Student: What surface does this minibinder cover on its target, a tellurite resistance methyltransferase TehB-like domain-containing protein from Gammaproteobacteria?

The target: MISSPVDKWNQRYLKSSTPNSPAQVLTENLHLLPAQGRALELACGLGGNALLLAKQGLTTEAWDLSEVAINKLQQLSLENNLSINARVVDLNQEPPVAESYDVICVSAYLERTLCSAISNALKPGGLIFYQTFTQQKTDNTGPSNPDFLLESGELFALFADLIPVAYRQESDCGDLSRGLRNQAYLIARKPV

The starting binder: SEEIEAFQKELLETMREKGANRENFVAVAKKYGFSEEDAQAMFEEFIEIAIEKYGNQMQYELQKSEPASEDAIKALEEFLEEVFGD

A model of the two together, with the target as the first chain:
Amino acid sequence: MISSPVDKWNQRYLKSSTPNSPAQVLTENLHLLPAQGRALELACGLGGNALLLAKQGLTTEAWDLSEVAINKLQQLSLENNLSINARVVDLNQEPPVAESYDVICVSAYLERTLCSAISNALKPGGLIFYQTFTQQKTDNTGPSNPDFLLESGELFALFADLIPVAYRQESDCGDLSRGLRNQAYLIARKPV
Amino acid sequence: SEEIEAFQKELLETMREKGANRENFVAVAKKYGFSEEDAQAMFEEFIEIAIEKYGNQMQYELQKSEPASEDAIKALEEFLEEVFGD
Repeated sequence: MISSPVDKWNQRYLKSSTPNSPAQVLTENLHLLPAQGRALELACGLGGNALLLAKQGLTTEAWDLSEVAINKLQQLSLENNLSINARVVDLNQEPPVAESYDVICVSAYLERTLCSAISNALKPGGLIFYQTFTQQKTDNTGPSNPDFLLESGELFALFADLIPVAYRQESDCGDLSRGLRNQAYLIARKPV
Repeated sequence: SEEIEAFQKELLETMREKGANRENFVAVAKKYGFSEEDAQAMFEEFIEIAIEKYGNQMQYELQKSEPASEDAIKALEEFLEEVFGD
């Protein structure tokens, strides 16, 4: 039997869209999340972080450029009875509103010129959870363009107006099959 | 199959030359017999793979009409292997 592209696609049709796994900055640090409040995920992509934040009891906004990703996340939110407001937003045009969020999460996304607006969007005492790719890689995952890759320790500089709470970057140290590789994360708090 | 290989080759060539955006992807898929709805669903799966593997910046990359970046091409190759690989 000669298999056409259409036939091959139809044979696997049963796979459903699923959200990506939440970032380690969140899954490793759930104890730092407030019991209630407003959360924002910027450039949310497939929505894994937004779902986790909402499951922790936070009223969650999730912003992404992709209408398709946003529609899928809204559907999953309704199906799981979660408090997520998913919106199509171009972050190049619309920064988050100042002093509005108790928690802001960003993963797998880097726009250095947005970092000041992110800090401003936190309420006093609010937390940023930020994780993204670094120039120090152990494989070929993540973007090739160095404009989208963190230098070592750069998250401290980008969020110098915030108080560091936790930082992780393990680079190529030790057993490469374990730990946090190709990425770094920072959790930081806006002064009260 | 030869038709699957031809589809994959044309999709990669088109994106290398014209960009890895939705319009180009869907046009090639429809040429190979996909409905509009299925072509759009395929592009959605492609962008999900691209975002997960190469970061959320891919959603901006995959709107451009210029020759696709190396990351966009790698993402497309991974999508094609996931869907049409043995």

Tutor: It covers the target's N-terminal helix around P5 and W9, a patch at L65 and V68, and loops bearing A43, A108, Y109 and F148. All structures and outcomes here come from computational prediction, not measurement. Each trial is compared with the baseline, the best design so far.

Student: The first trial is Q57→N, in the binder's helix 4, where the glutamine lies against the target's Y109 and F148.

Tutor: A large benefit is predicted, so this becomes the baseline. N57 keeps those contacts and hydrogen-bonds to the backbone of the target's L110, while the binder's E61 gains contact with F148. The shorter side chain probably places its amide better for that bond.

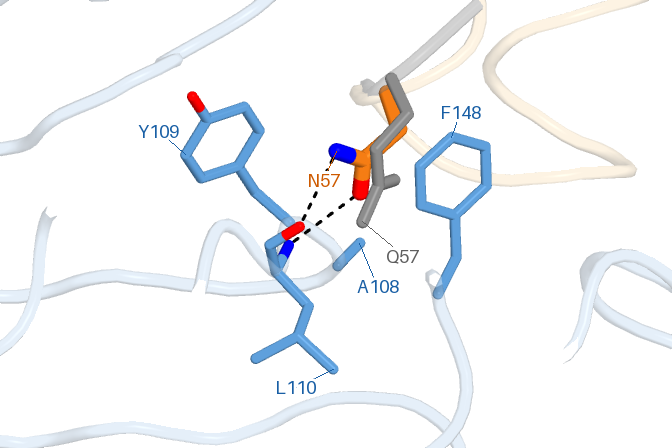
Q57→N beside the target's A108, Y109, L110 and F148, with the old side chain gray, the new one orange and target residues blue. In every panel, a dashed line is a polar contact in that particular model; a bond that most other predictions lack is treated as absent in the text.

Student: What about Y32→W, in helix 2? The tyrosine only grazes the target's V6.

Tutor: That is predicted to be neutral, and the baseline stands. The larger ring merely brushes the target's P5 and V6, probably too peripheral to matter.

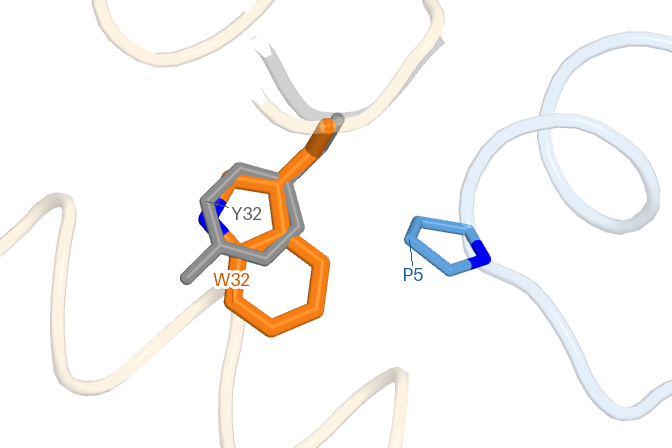
Y32→W near the target's P5.

Student: And E3→P/E61→D? In helix 1, E3 touches the target's S4 and P5; in helix 4, E61 touches its F148.

Tutor: No real change is predicted, so neither is kept. The proline skims the target's S3 and P5, and D61 has no lasting contact. Both glutamates' contacts seem dispensable.

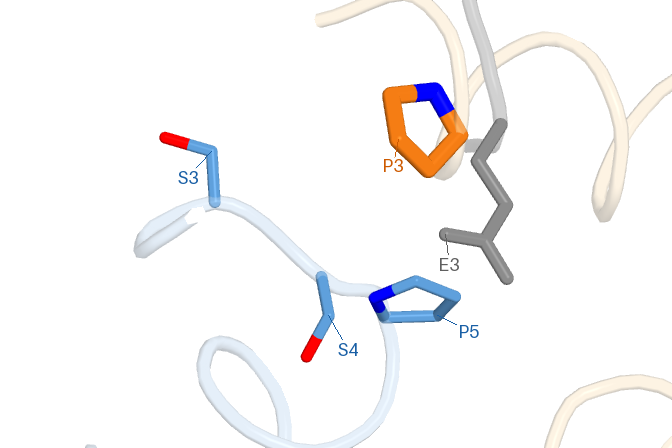
E3→P with the target's S3, S4 and P5.

Student: Next is E44→D/E45→Q, in helix 3. E44 meets the target's V68, while E45 meets its W9 and forms a salt bridge with R12.

Tutor: The pair is predicted to be neutral and is set aside. D44 still reaches V68, and Q45 touches the target's W9 and K15. The salt bridge disappears, though a new hydrogen bond from the binder's E82 backbone to R12 may compensate.

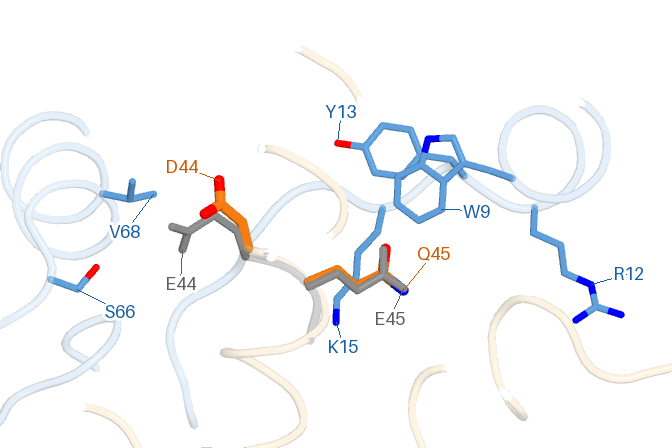
E44→D/E45→Q among the target's W9, R12, Y13, K15, S66 and V68.

Student: How about F34→M/N57→F? The loop residue F34 covers the target's P5, V6 and W9, and N57 bonds to its L110.

Tutor: This is predicted to be strongly deleterious and is dropped. No reliable binding arrangement emerges, so contacts cannot explain it. A phenylalanine side chain cannot make asparagine's hydrogen bond, but either edit could be responsible.

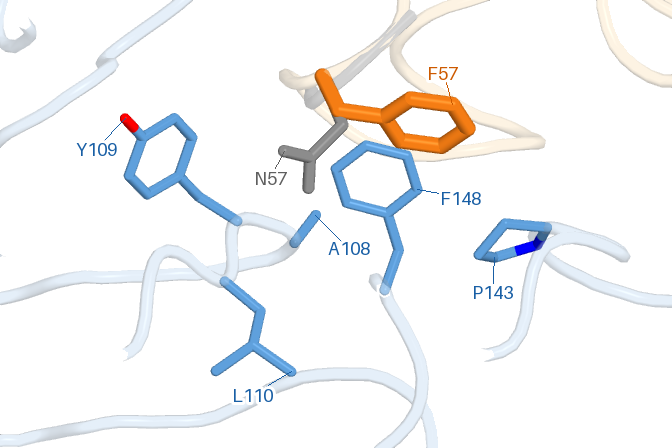
N57→F with the target's A108, Y109, L110, P143 and F148.

Student: Then D38→S/G55→E? D38, in helix 3, touches the target's W9; the loop residue G55 lightly contacts its A108 and F133.

Tutor: Much weaker binding is predicted, and both are discarded. The binder's placement is again uncertain. Glycine may allow a turn or close approach that glutamate cannot, though the edits are not separated.

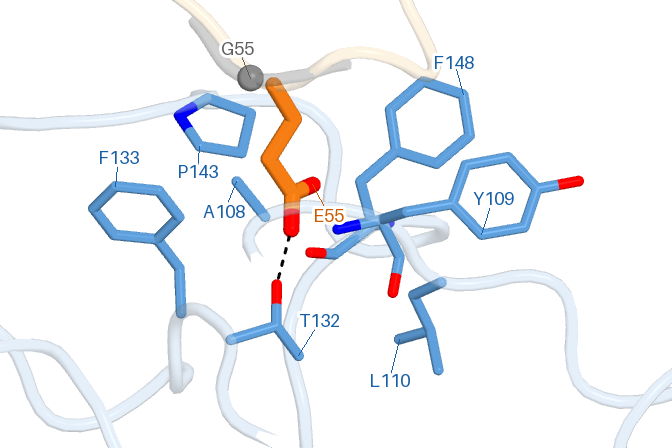
G55→E amid the target's A108, Y109, L110, T132, F133, P143 and F148.

Student: Consider E48→Q/Y60→I. In helix 3, E48 hydrogen-bonds to the target's S17 and pairs with its K72. In helix 4, Y60 lies against the target's L65, N92 and Y109 and bonds to the L91 backbone.

Tutor: The design is predicted to bind far more weakly, leaving the baseline unchanged. Q48 touches only the target's L46, and I60 only Y109. Isoleucine lacks tyrosine's reach and hydroxyl, but the lost salt bridge could also contribute.

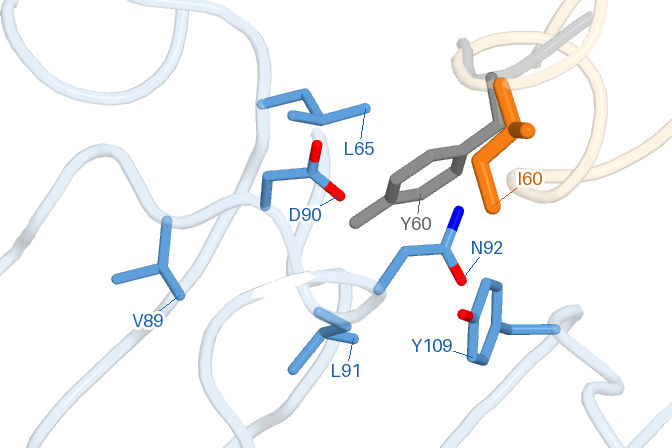
Y60→I with the target's L65, V89, D90, L91, N92 and Y109.

Student: What of E61→Y/V83→L? E61 touches the target's F148, and V83, in helix 5, its W9 and R12.

Tutor: A heavy loss is predicted, so we keep neither. Both new residues retain those partners, yet the binder's N56 and Y60 lose their bonds to the target's S107 and L91 backbones. Added bulk at either site may shift the binder.

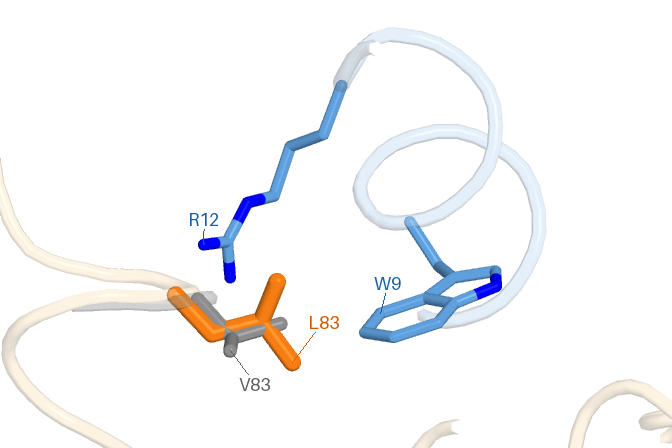
V83→L beside the target's W9 and R12.

Student: And I4→V, in helix 1? The isoleucine rests against the target's S4, P5 and K8.

Tutor: That is expected to be neutral and is not retained. Valine keeps S4 and P5 but misses K8, suggesting that the extra methyl group adds little.

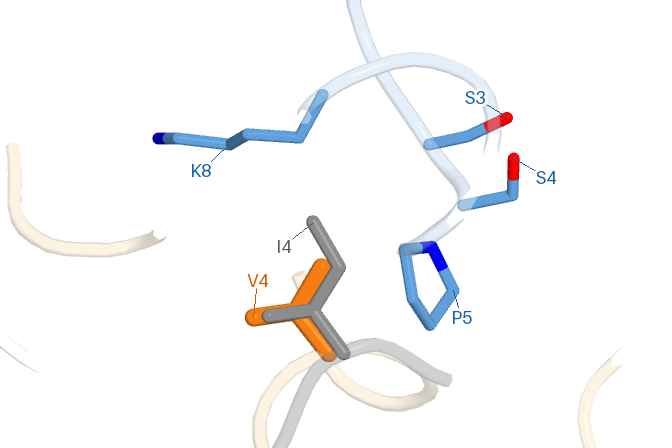
I4→V near the target's S3, S4, P5 and K8.

Student: Now Y60→N/E82→D. Y60 has its ring contacts and its bond to the target's L91; E82, in helix 5, just brushes the target's R12 and K15.

Tutor: Together they are predicted to be highly deleterious and are left behind. D82 forms a salt bridge with R12, but N60 hardly reaches the target's L65 and Y109 and loses the L91 bond. Removing tyrosine is the likelier cause, though it is not isolated.

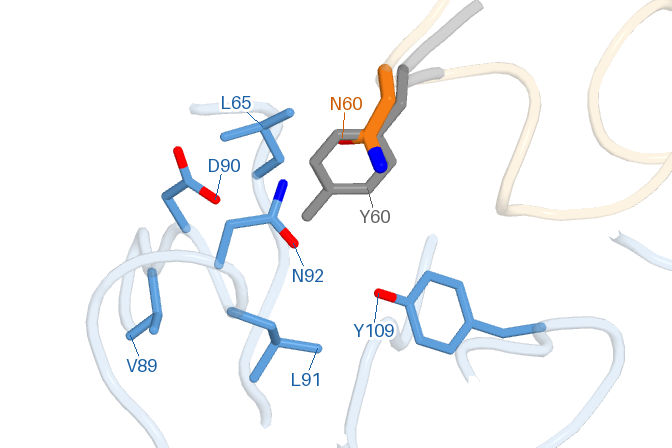
Y60→N with the target's L65, V89, D90, L91, N92 and Y109.

Student: What does E61→R do alone, replacing the glutamate against the target's F148?

Tutor: It is predicted to weaken binding sharply, so E61 stays. Arginine only skims the target's N145, and the binder's N56 trades its bond to the target's S107 for one to D64, as in the trial with Y61. Aspartate also lost F148 without evident harm, so bulk or loss of negative charge is a likelier explanation.

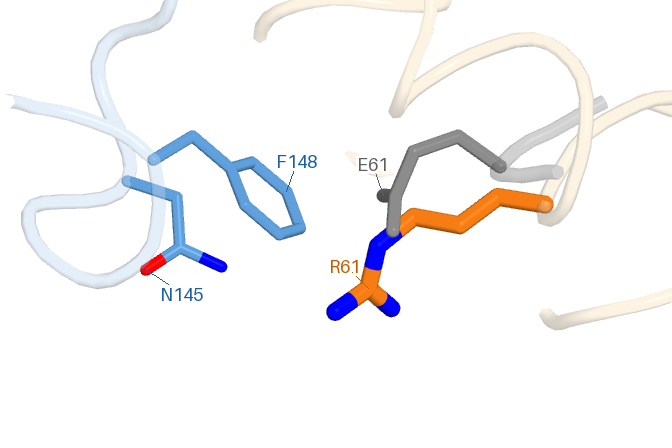
E61→R near the target's N145 and F148.

Student: Next comes Q59→P, in helix 4. The glutamine touches the target's L65 and hydrogen-bonds to D64 and the S66 backbone.

Tutor: Tighter binding is predicted, and P59 joins N57 in the baseline. Proline gives up those bonds but nestles against L65 and S66, while the binder's I47 gains the target's V68. Its rigid, nonpolar ring plausibly suits both the helix's first turn and the neighboring leucine.

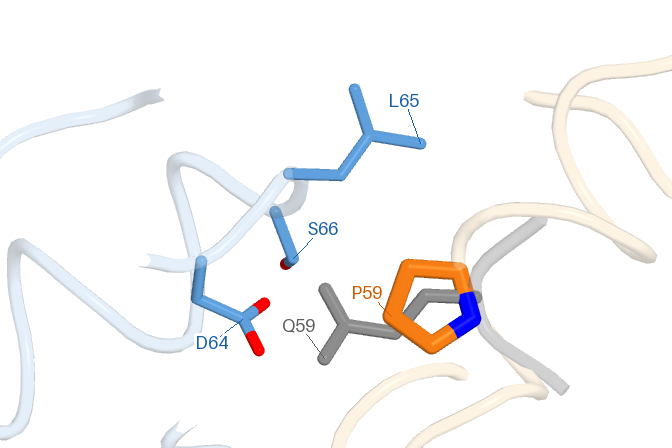
Q59→P beside the target's D64, L65 and S66.

Student: And I51→V/Y60→R? I51, in helix 3, contacts the target's G45 and L46; Y60 contacts its L65, Y109 and L91.

Tutor: The pair is predicted to be deleterious and is not adopted. V51 loses steady contact. R60 touches the target's L65 and N92 and forms a salt bridge with D90, but gives up Y109 and the L91 bond. The new charge pair apparently cannot offset the combined losses.

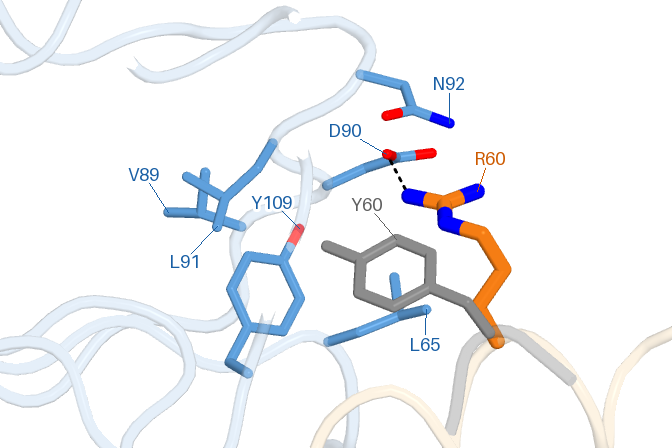
Y60→R with the target's L65, V89, D90, L91, N92 and Y109.

Student: What about E70→K/D71→P, in helix 5? E70 grazes the target's S144, while D71 touches P143 and hydrogen-bonds to S144.

Tutor: This is predicted to be beneficial, and both enter the baseline. Neither new residue holds a contact, although the binder's E48 and F84 gain the target's L46 and W9. The contacts offer no clear explanation; proline might steady the start of the helix, but neither edit can take the credit alone.

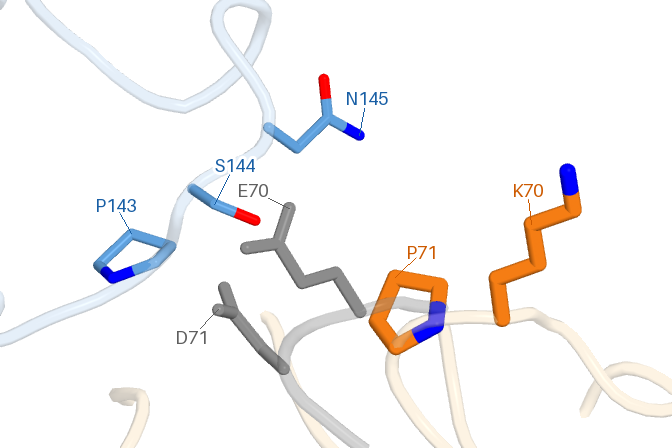
E70→K/D71→P near the target's P143, S144 and N145.

Student: Then N56→K? This loop asparagine sits against the target's A43 and A108, bonding to the backbones of A43, S107 and A108.

Tutor: Predicted binding is about the same, so N56 remains. Lysine keeps the S107 and A108 bonds, extends along the target's C44 and G45, and forms a salt bridge with its E41. These gains may just balance the lost A43 bond and the cost of burying a charge.

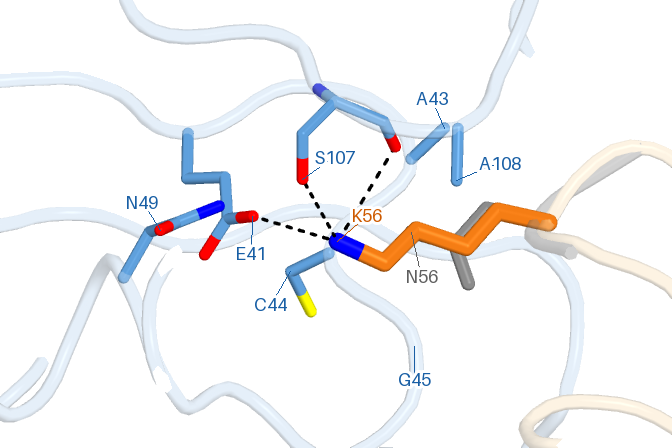
N56→K among the target's E41, A43, C44, G45, N49, S107 and A108.

Student: And N56→H, replacing the same asparagine and its bonds to the target's A43, S107 and A108?

Tutor: A steep drop in binding is predicted, so it is passed over. Histidine touches the target's A43, A108 and Y109, but of those bonds only the backbone-to-backbone one with A108 survives. Its stiff ring probably cannot reach S107 as asparagine and lysine do.

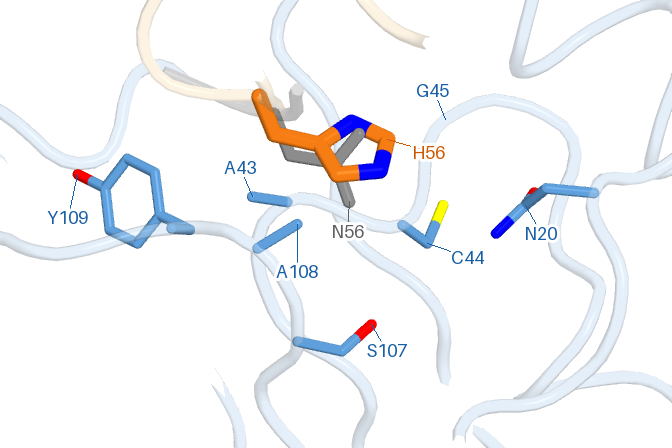
N56→H among the target's N20, A43, C44, G45, S107, A108 and Y109.

Student: How does F34→I fare, where the ring covers the target's P5, V6 and W9?

Tutor: The prediction is neutral, and the baseline holds. Isoleucine keeps P5 and V6 but loses W9, which the binder's D38 now touches. A smaller hydrophobic side chain seems sufficient.

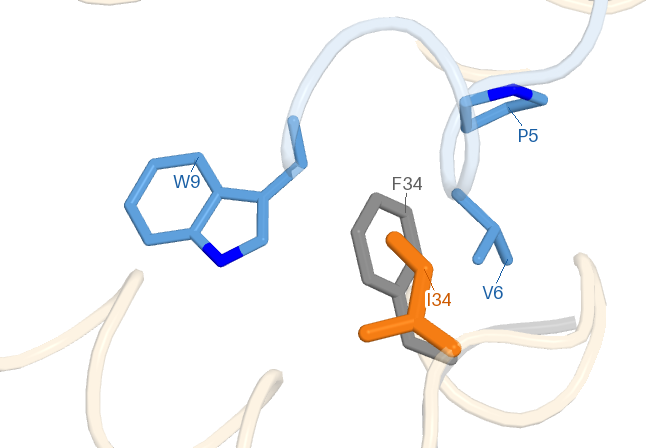
F34→I beside the target's P5, V6 and W9.

Student: Which design is best overall?

Tutor: The one carrying Q57→N/Q59→P/E70→K/D71→P. It is predicted to bind far more tightly than the start, with a confidently modelled interface.

Its sequence: SEEIEAFQKELLETMREKGANRENFVAVAKKYGFSEEDAQAMFEEFIEIAIEKYGNNMPYELQKSEPASKPAIKALEEFLEEVFGD

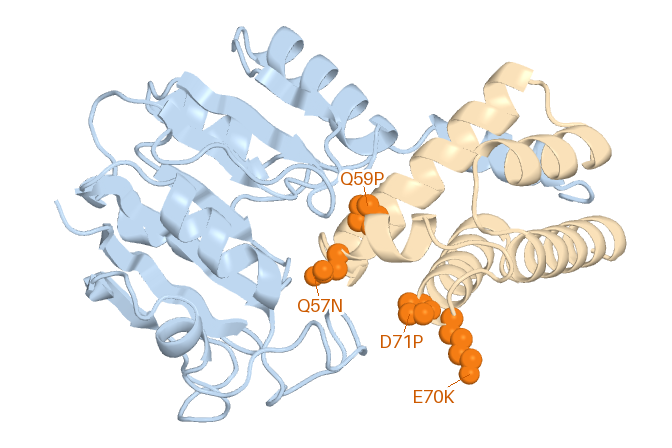
The final complex, with the target pale blue, the binder pale orange and side chains that differ from the start as orange spheres.

Student: So what does this target want from a binder?

Tutor: The predictions favor a binder whose positions 56 to 60 anchor it to the target's backbone. That means asparagine or lysine at 56 to reach S107, asparagine at 57 for L110, proline at 59 against L65, and probably tyrosine at 60 for Y109 and L91, though it was only replaced alongside other edits. Binder residues F7, F34, M42, V83 and F84 provide hydrophobic cover around the target's P5 and W9, with some tolerance for smaller side chains at 4 and 34. Lysine at 70 and proline at 71 are favored as a pair.

The predictions disfavor histidine at 56 and arginine at 61, where acidic residues fit. Bulky replacements at 55, 57, 61 and 83 are suspect, on evidence from paired edits. Avoid trading away the backbone bonds to the target's S107 and L91: even with a new salt bridge, a design can still be predicted to bind more weakly.